Side-chain swaps in a minibinder against RaiA

The starting design is a helical minibinder of 90 residues, modelled against the ribosome-associated translation inhibitor RaiA. All structures and outcomes here are computed predictions, and none has been measured.

Starting design: MKTELEKNLEGALRLVARYGGDPRAALREIARRLGVSPENTRSVLRMYEEDPERLGYAFLNLVAAAPEDDPEAEEAAEEVEEAMREARRR

Target: MRTSIKTTRLILTSAISDYIDKKITDIEKFVDKEDQSAAVHVEIEKTTAHHHAGDIFRAEINLHIAGKDFRAEATKEDLYAALDEIKDEIIRELSSHKTKKQTLIKKGGRLIKSRLRGLSQE

Computed backbone of the complex, before any changes:
Amino acid sequence: MRTSIKTTRLILTSAISDYIDKKITDIEKFVDKEDQSAAVHVEIEKTTAHHHAGDIFRAEINLHIAGKDFRAEATKEDLYAALDEIKDEIIRELSSHKTKKQTLIKKGGRLIKSRLRGLSQE
Amino acid sequence: MKTELEKNLEGALRLVARYGGDPRAALREIARRLGVSPENTRSVLRMYEEDPERLGYAFLNLVAAAPEDDPEAEEAAEEVEEAMREARRR
Repeated sequence: MRTSIKTTRLILTSAISDYIDKKITDIEKFVDKEDQSAAVHVEIEKTTAHHHAGDIFRAEINLHIAGKDFRAEATKEDLYAALDEIKDEIIRELSSHKTKKQTLIKKGGRLIKSRLRGLSQE
Repeated sequence: MKTELEKNLEGALRLVARYGGDPRAALREIARRLGVSPENTRSVLRMYEEDPERLGYAFLNLVAAAPEDDPEAEEAAEEVEEAMREARRR
């Protein structure tokens, strides 16, 4: 999957880039490996909170797969927690998309469900 | 079998040992060397106190909060990064 990372007001350290790569790897489990158009763009930004002195981190992910776009955003005092949250939200969106497809299949043919391999985890 | 969280914690504990063995004192001293504001330092100490298993990420959040373009801060940042990197090799 094509990957890009943009940072604003912070340095992209190896710890940050490695953490992002691992989260992308988790997301890739929900992406068809034959989709050559699949792309992910991650943005992270350091800014100062209005009501509290100190920096906070905003993380945003934009995912393009199978001709559809998915987006998640989180702002936290813990950059790594923000990265966790955007990964979890993207996976929830991907899983919800699959659930809607599987619900439609259930209404049309309930026995087929037992033969499908879930692309979700477990 | 070690999770990323557990590996980072092992790196953090080795770093703490170098700073006298007290995690809070090590966080404060690393924050001082990085030039992290008192407010961000308190935030990171709270992260550690609320979830001690995230000590490695507490150190890494200090690095993320450091001002840019400070050579003295770069030295402290590399020390933290190397400790986590070494733990990941194990």

Binder helix 4 lies at the centre of the interface, with Y57, L60 and N61 gathered around target Y80, and A64 against target F57. Helix 3 meets the target loops carrying the acidic D55, E77 and D78, while helix 5 makes polar contacts with target T13, S14 and D18. Each design below alters the parent, meaning the best design so far. Swaps are always in the binder, and target residues are marked as such.

Q: L60, in helix 4, rests against target A15 and Y80. What does L60Y do?

A: It is predicted to weaken binding greatly. Y60 touches the same residues, but E81 loses its hydrogen bond to the backbone of target A15, and R88 its salt bridge with target D18. The bulkier ring may nudge helix 5 out of place.

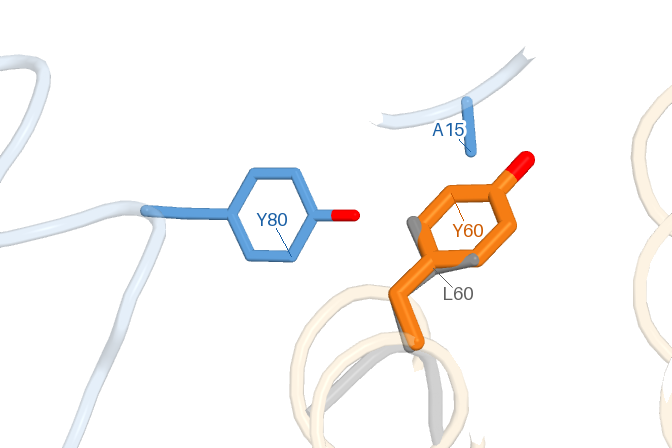
L60Y beside target A15 and Y80, with the old side chain gray, the new one orange and target residues blue. In every panel, a dashed line is a polar contact in that particular model; some don't hold up in repeat predictions, and the text doesn't count them.

Q: L60I + R88P changes the same leucine along with the helix 5 arginine that pairs with target D18. How does it rank?

A: Far worse, and no reliable binding position emerges. Proline removes the charge and tends to disrupt helices, while isoleucine branches closer to the backbone than leucine. Either could be responsible.

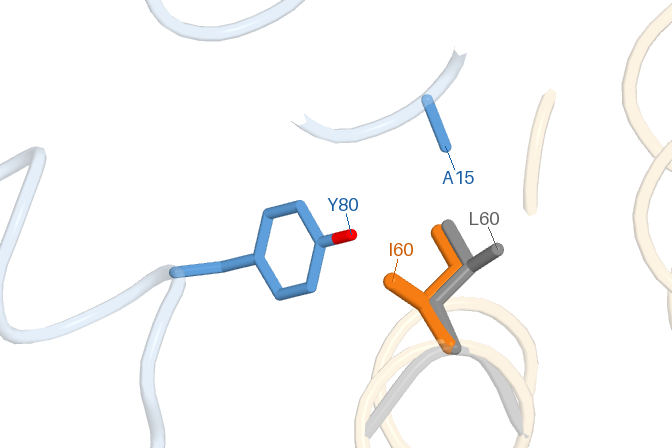
L60I overlaid on the parent's pose, near target A15 and Y80.

Q: E4, in helix 1, forms a salt bridge with target K22, and L55, in helix 4, has no lasting target contact. What follows from E4R + L55A?

A: Predicted binding is sharply reduced, and the binder's placement becomes uncertain. Arginine may repel the lysine, or trimming L55 may loosen the binder's own fold.

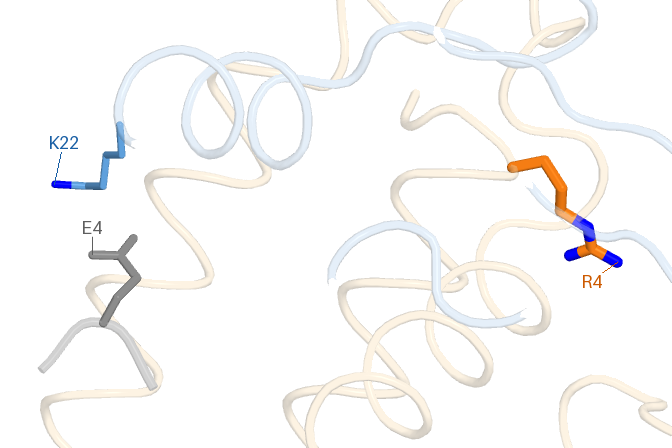
E4R overlaid on the parent's pose, near target K22.

Q: A64, in helix 4, touches target F57 and hydrogen-bonds through its backbone to target K46, while R88 pairs with target D18. How does A64I + R88K fare?

A: It ranks far worse, with no dependable model of the complex. Lysine keeps the positive charge, so crowding by isoleucine is the more natural suspect, though this design cannot separate the two.

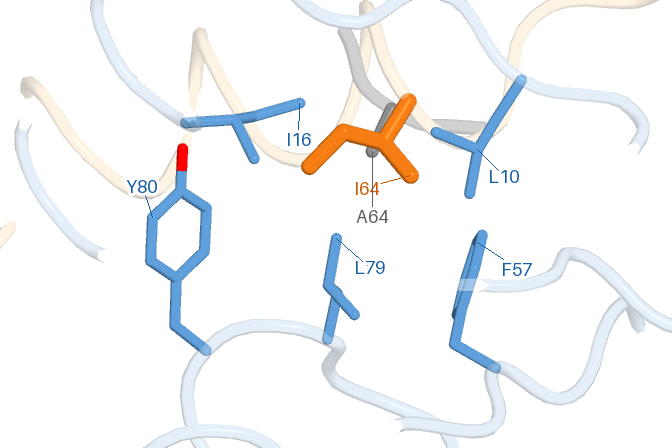
A64I among target L10, I16, F57, L79 and Y80.

Q: N61, in helix 4, lies against target D78 and Y80 and hydrogen-bonds to target D78 and the backbone of target L79. What about E4R + N61R, which also replaces the partner of target K22?

A: The pair is predicted to be strongly deleterious, leaving the pose unresolved. Despite the acidic surroundings, arginine may be too long to reproduce asparagine's close hydrogen bonds. E4R could also contribute.

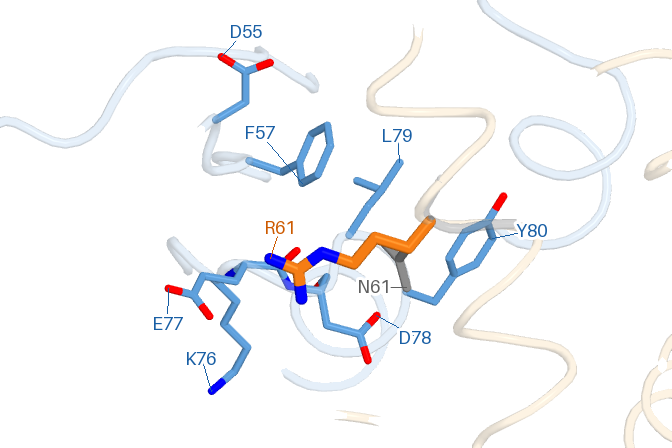
N61R overlaid on the parent's pose, near target E77, D78, L79 and Y80.

Q: What happens when A64H alone replaces the alanine facing target F57?

A: Predicted binding falls steeply, and the binder has no clear position. This time the loss belongs to position 64, where a space suited to a methyl group probably cannot hold a polar ring.

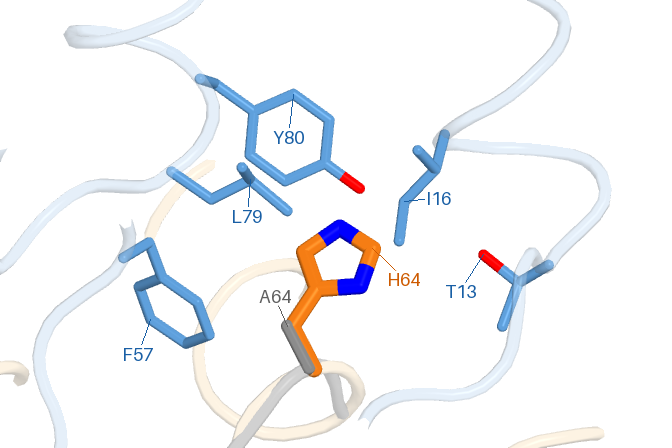
A64H overlaid on the parent's pose, near target I16, F57, L79 and Y80.

Q: Y57, in helix 4, nestles against target Y19 and Y80. What is the effect of Y57S?

A: The swap is predicted to weaken binding severely, and no trustworthy pose remains. Serine keeps a hydroxyl but has no ring, which suggests that broad contact with the target's tyrosines is what matters.

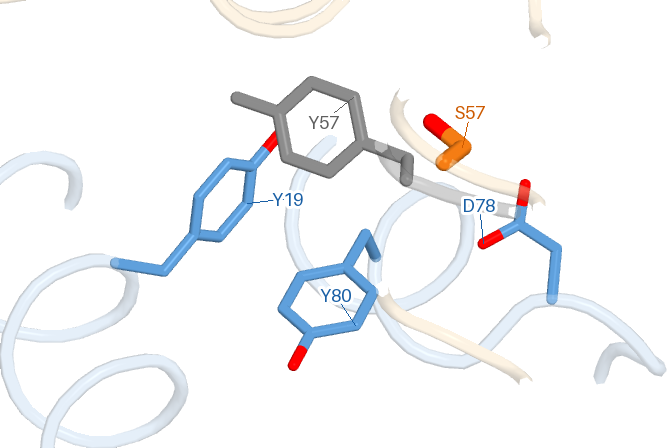
Y57S with target Y19, D78 and Y80.

Q: A77, in helix 5, makes no consistent contact with the target. What does A77R do?

A: Predicted binding is improved, and this design becomes the parent. R77 only grazes target I11, while the backbone of A65 gains a hydrogen bond to target K46. A small shift in how the binder sits may be involved, since so light a touch hardly explains the gain.

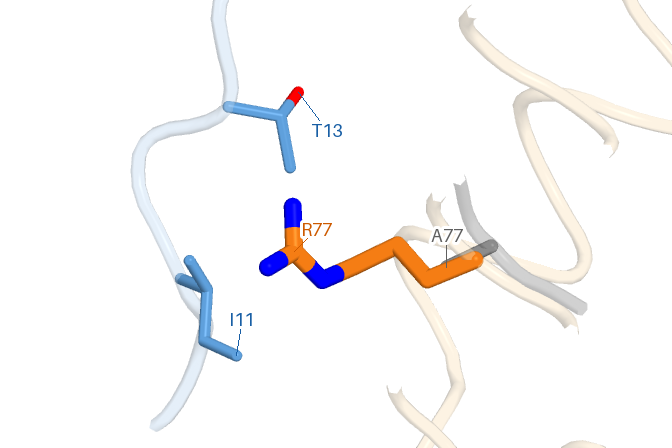
A77R with target I11 and T13.

Q: In this parent, E68, in the loop after helix 4, leans on target R9 and I11. How does E68S rank?

A: It ranks far worse. S68 still touches target I11 but no longer reaches target R9. Serine may be too short to cover this stretch of loop, and it also gives up a charge that complements the arginine.

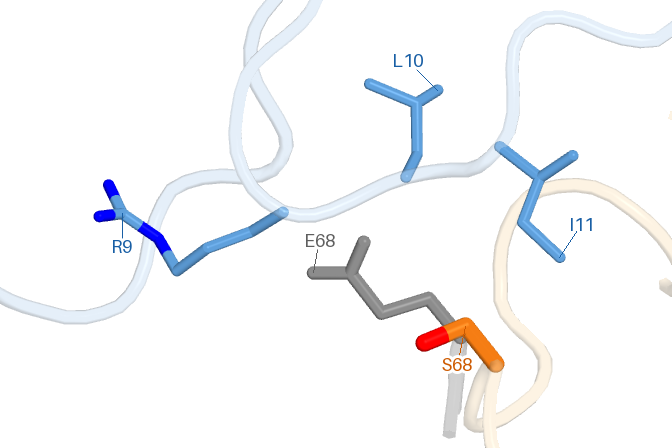
E68S with target R9, L10 and I11.

Q: N8, in helix 1, has no regular target contact. N40, in helix 3, touches target G54 and D55, hydrogen-bonding to the latter's side chain and backbone. What comes of N8H + N40S?

A: Together they are predicted to strengthen binding, and both join A77R in the parent. S40 keeps the hydrogen bonds with less packing, H8 makes no stable contact, and E81 gains a bond to the backbone of target S14. Serine may fit the loop more easily, but neither swap can be credited alone.

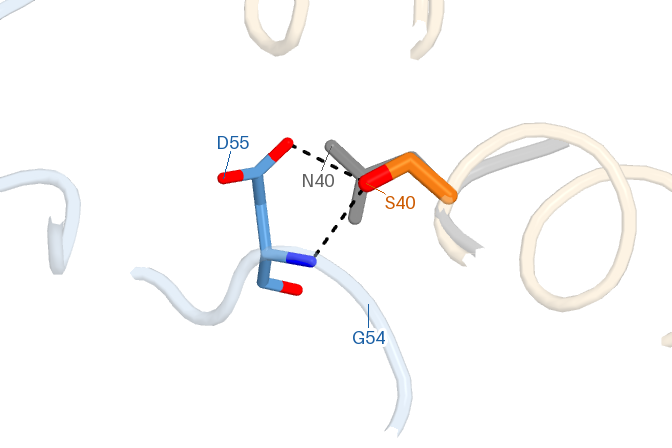
N40S with target G54 and D55.

Q: L60 still sits against target A15 and Y80. How does L60Q compare?

A: Predicted binding is greatly reduced. Q60 retains only target Y80, and R85 loses its hydrogen bond to target S14, although E68 gains one to the backbone of target R9. As with tyrosine, helix 5 contacts suffer, suggesting that leucine's size and nonpolar shape help seat both helices.

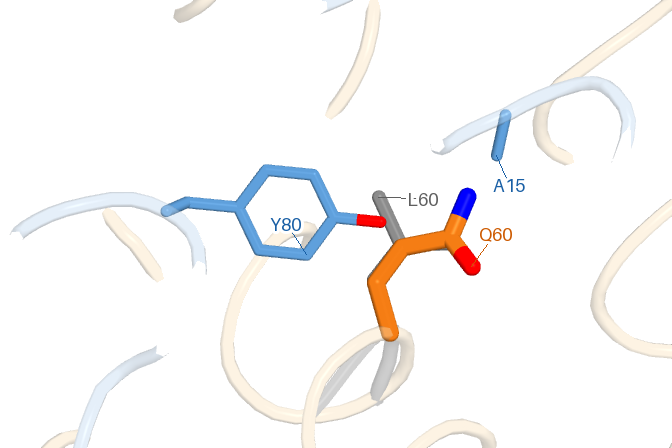
L60Q with target A15 and Y80.

Q: E4 pairs with target K22, and E68 now touches target R9 and L10, hydrogen-bonding to the latter's backbone. What does E4Y + E68W do?

A: It is predicted to be neutral, so the parent stays. Both rings keep the packing contacts and give up the polar ones. Set beside E68S, this suggests that reach may matter more than charge at position 68, unless the two swaps offset each other.

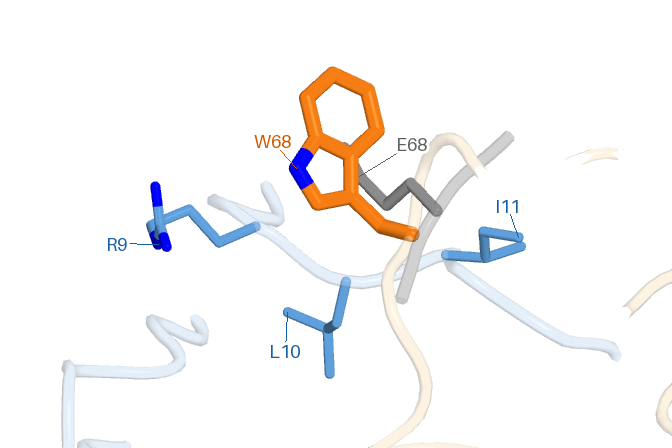
E68W with target R9, L10 and I11.

Q: N61 hydrogen-bonds to target D78 and the backbone of target L79. What is the result of N61G?

A: The design ranks far worse and cannot be placed with confidence. Glycine has no side chain to make those bonds and may also destabilize helix 4.

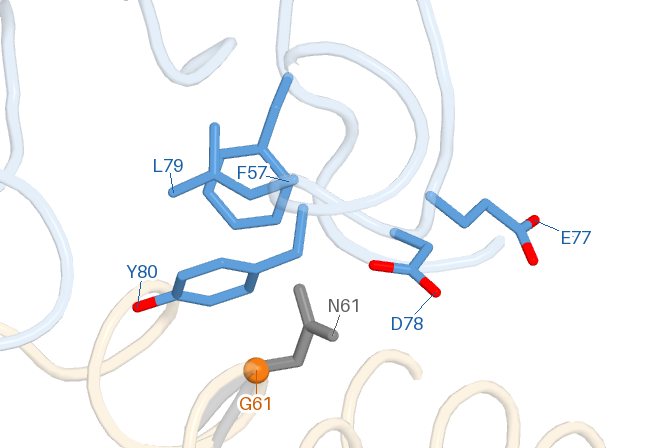
N61G overlaid on the parent's pose, near target D78, L79 and Y80.

Q: M47, in helix 3, lies along target E77 and D78, and A65, in helix 4, bonds through its backbone to target K46. How does M47L + A65L fare?

A: Predicted binding is essentially unchanged, and neither swap is kept. L65 holds its backbone bond and adds contact with target D55 and F57, while L47 touches only target D78. Hydrogen bonds disappear from S40 to the side chain of target D55, from S43 to target E77, and from E81 to the backbone of target S14. Gains and losses plausibly cancel.

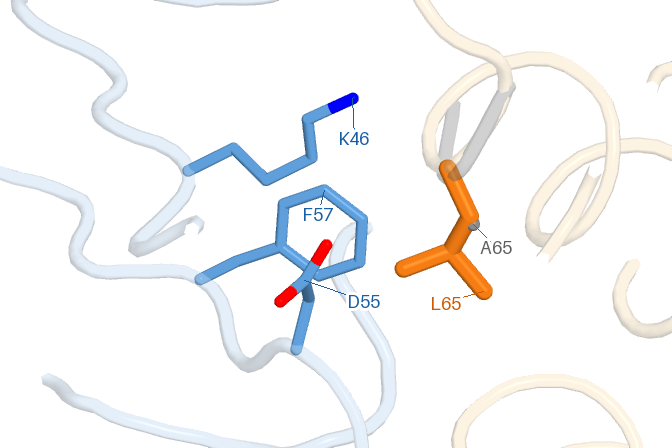
A65L with target K46, D55 and F57.

Q: In helix 3, E39 touches target A53 and R46 forms a salt bridge with target E77. What about E39Q + R46L?

A: It ranks about level with the parent, which is retained. Q39 reaches target H52 as well as A53, while L46 has no persistent contact. The salt bridge may be worth little, as is common near solvent, or Q39 may compensate.

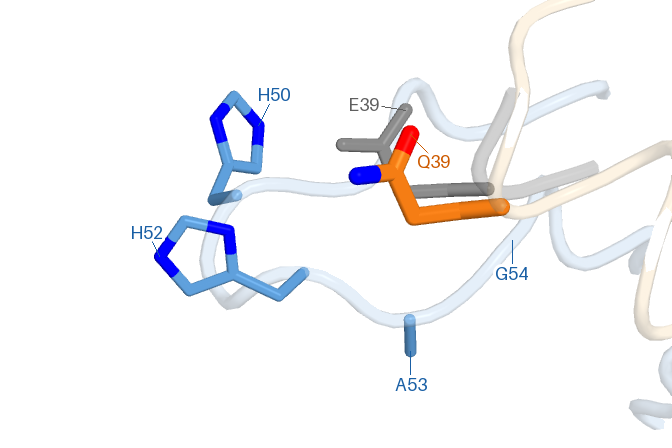
E39Q with target H50, H52, A53 and G54.

Q: T41, in helix 3, has no lasting target contact, while Y57 meets target Y19 and Y80. What does T41V + Y57F do?

A: The pair is predicted to be neutral and is not carried forward. F57 meets both tyrosines, and V41 gains no contact. Together with Y57S, this implies that the ring does the work and the hydroxyl is dispensable.

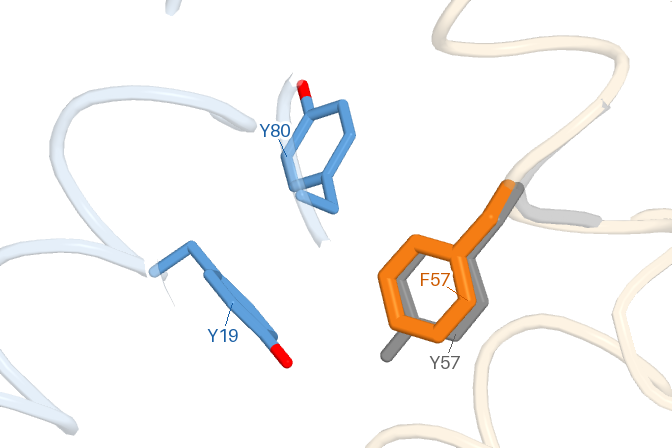
Y57F with target Y19 and Y80.

Q: E81, in helix 5, hydrogen-bonds to target T13 and S14 and to the backbone of target S14 and A15, while E39 touches target A53. How does E39V + E81I rank?

A: It ranks worse. I81 touches target T13 but loses the hydrogen bonds. V39 spreads over target H52, A53 and G54, and N61 and A65 add contact with target Y80 and D55, respectively. A carboxylate suits the exposed backbone amides at the start of a target helix, so its loss is the likelier cause, though E39V may share in it.

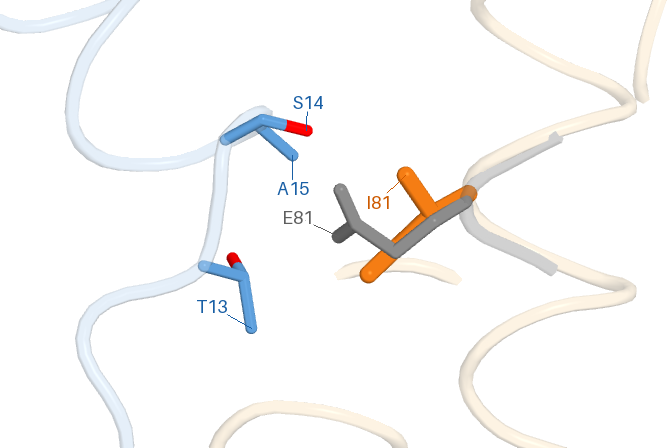
E81I with target T13, S14 and A15.

Q: N61 bonds to target D78 and L79, and the backbone of loop residue A66 bonds to target K46. What follows from N61Y + A66D?

A: The swaps are predicted to weaken binding greatly, and no settled pose is found. Tyrosine probably cannot mimic asparagine's compact amide, in keeping with the other swaps at position 61. Aspartate may also disturb the binder's loop.

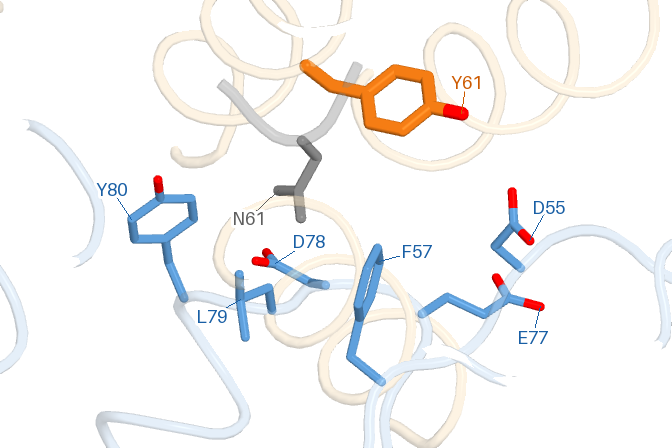
N61Y overlaid on the parent's pose, near target F57, D78, L79 and Y80.

Q: A64F puts an aromatic ring where alanine touches target F57. What is its effect?

A: It is predicted to be strongly deleterious, with the binder's position left in doubt. Isoleucine, histidine and phenylalanine differ in polarity but are all larger than alanine, so lack of room is the simplest inference.

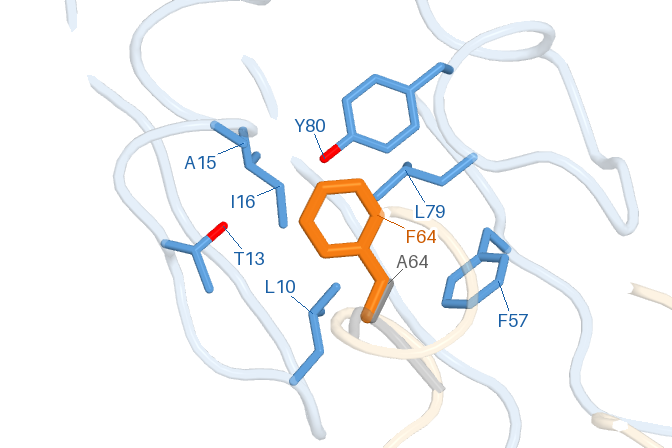
A64F overlaid on the parent's pose, near target L10, I16, F57, L79 and Y80.

The best design overall is N8H + N40S + A77R. It ranks far better than the starting design, and its interface is predicted with confidence.

Final design: MKTELEKHLEGALRLVARYGGDPRAALREIARRLGVSPESTRSVLRMYEEDPERLGYAFLNLVAAAPEDDPEAEEAREEVEEAMREARRR

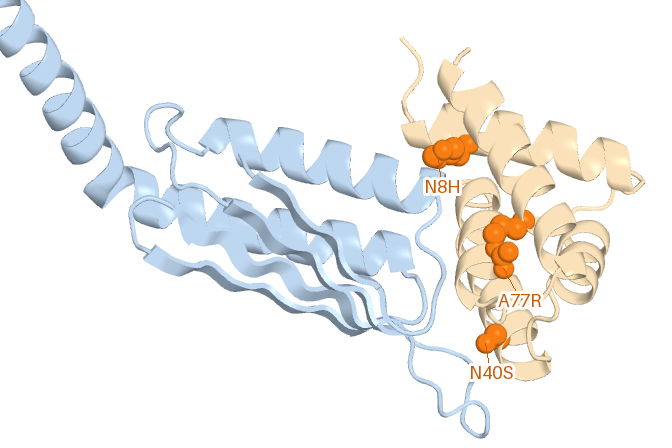
The whole final complex, with the target pale blue, the binder pale orange and the side chains that differ from the start as orange spheres.

The predictions favor a closely fitted helix 4. That means an aromatic ring at 57 against target Y19 and Y80, leucine at 60 against target A15 and Y80, asparagine at 61 for target D78 and L79, and a small alanine at 64 beside target F57. The binder backbone from 64 to 66 holds target K46.

Around this core, they favor glutamate at 81 for target T13 to A15, a side chain at 68 long enough to reach target R9, and arginine at 77 near target I11. Serine at 40, bonded to target D55, is favored in company with histidine at 8. Positions 39, 46, 47 and 65 appear more tolerant, though only paired swaps support this.

The changes to avoid are added bulk at 64, a larger or polar residue at 60, loss of the ring at 57, replacement of the amide at 61, a short side chain at 68, and probably trading the hydrogen bonds at 81 for nonpolar contact.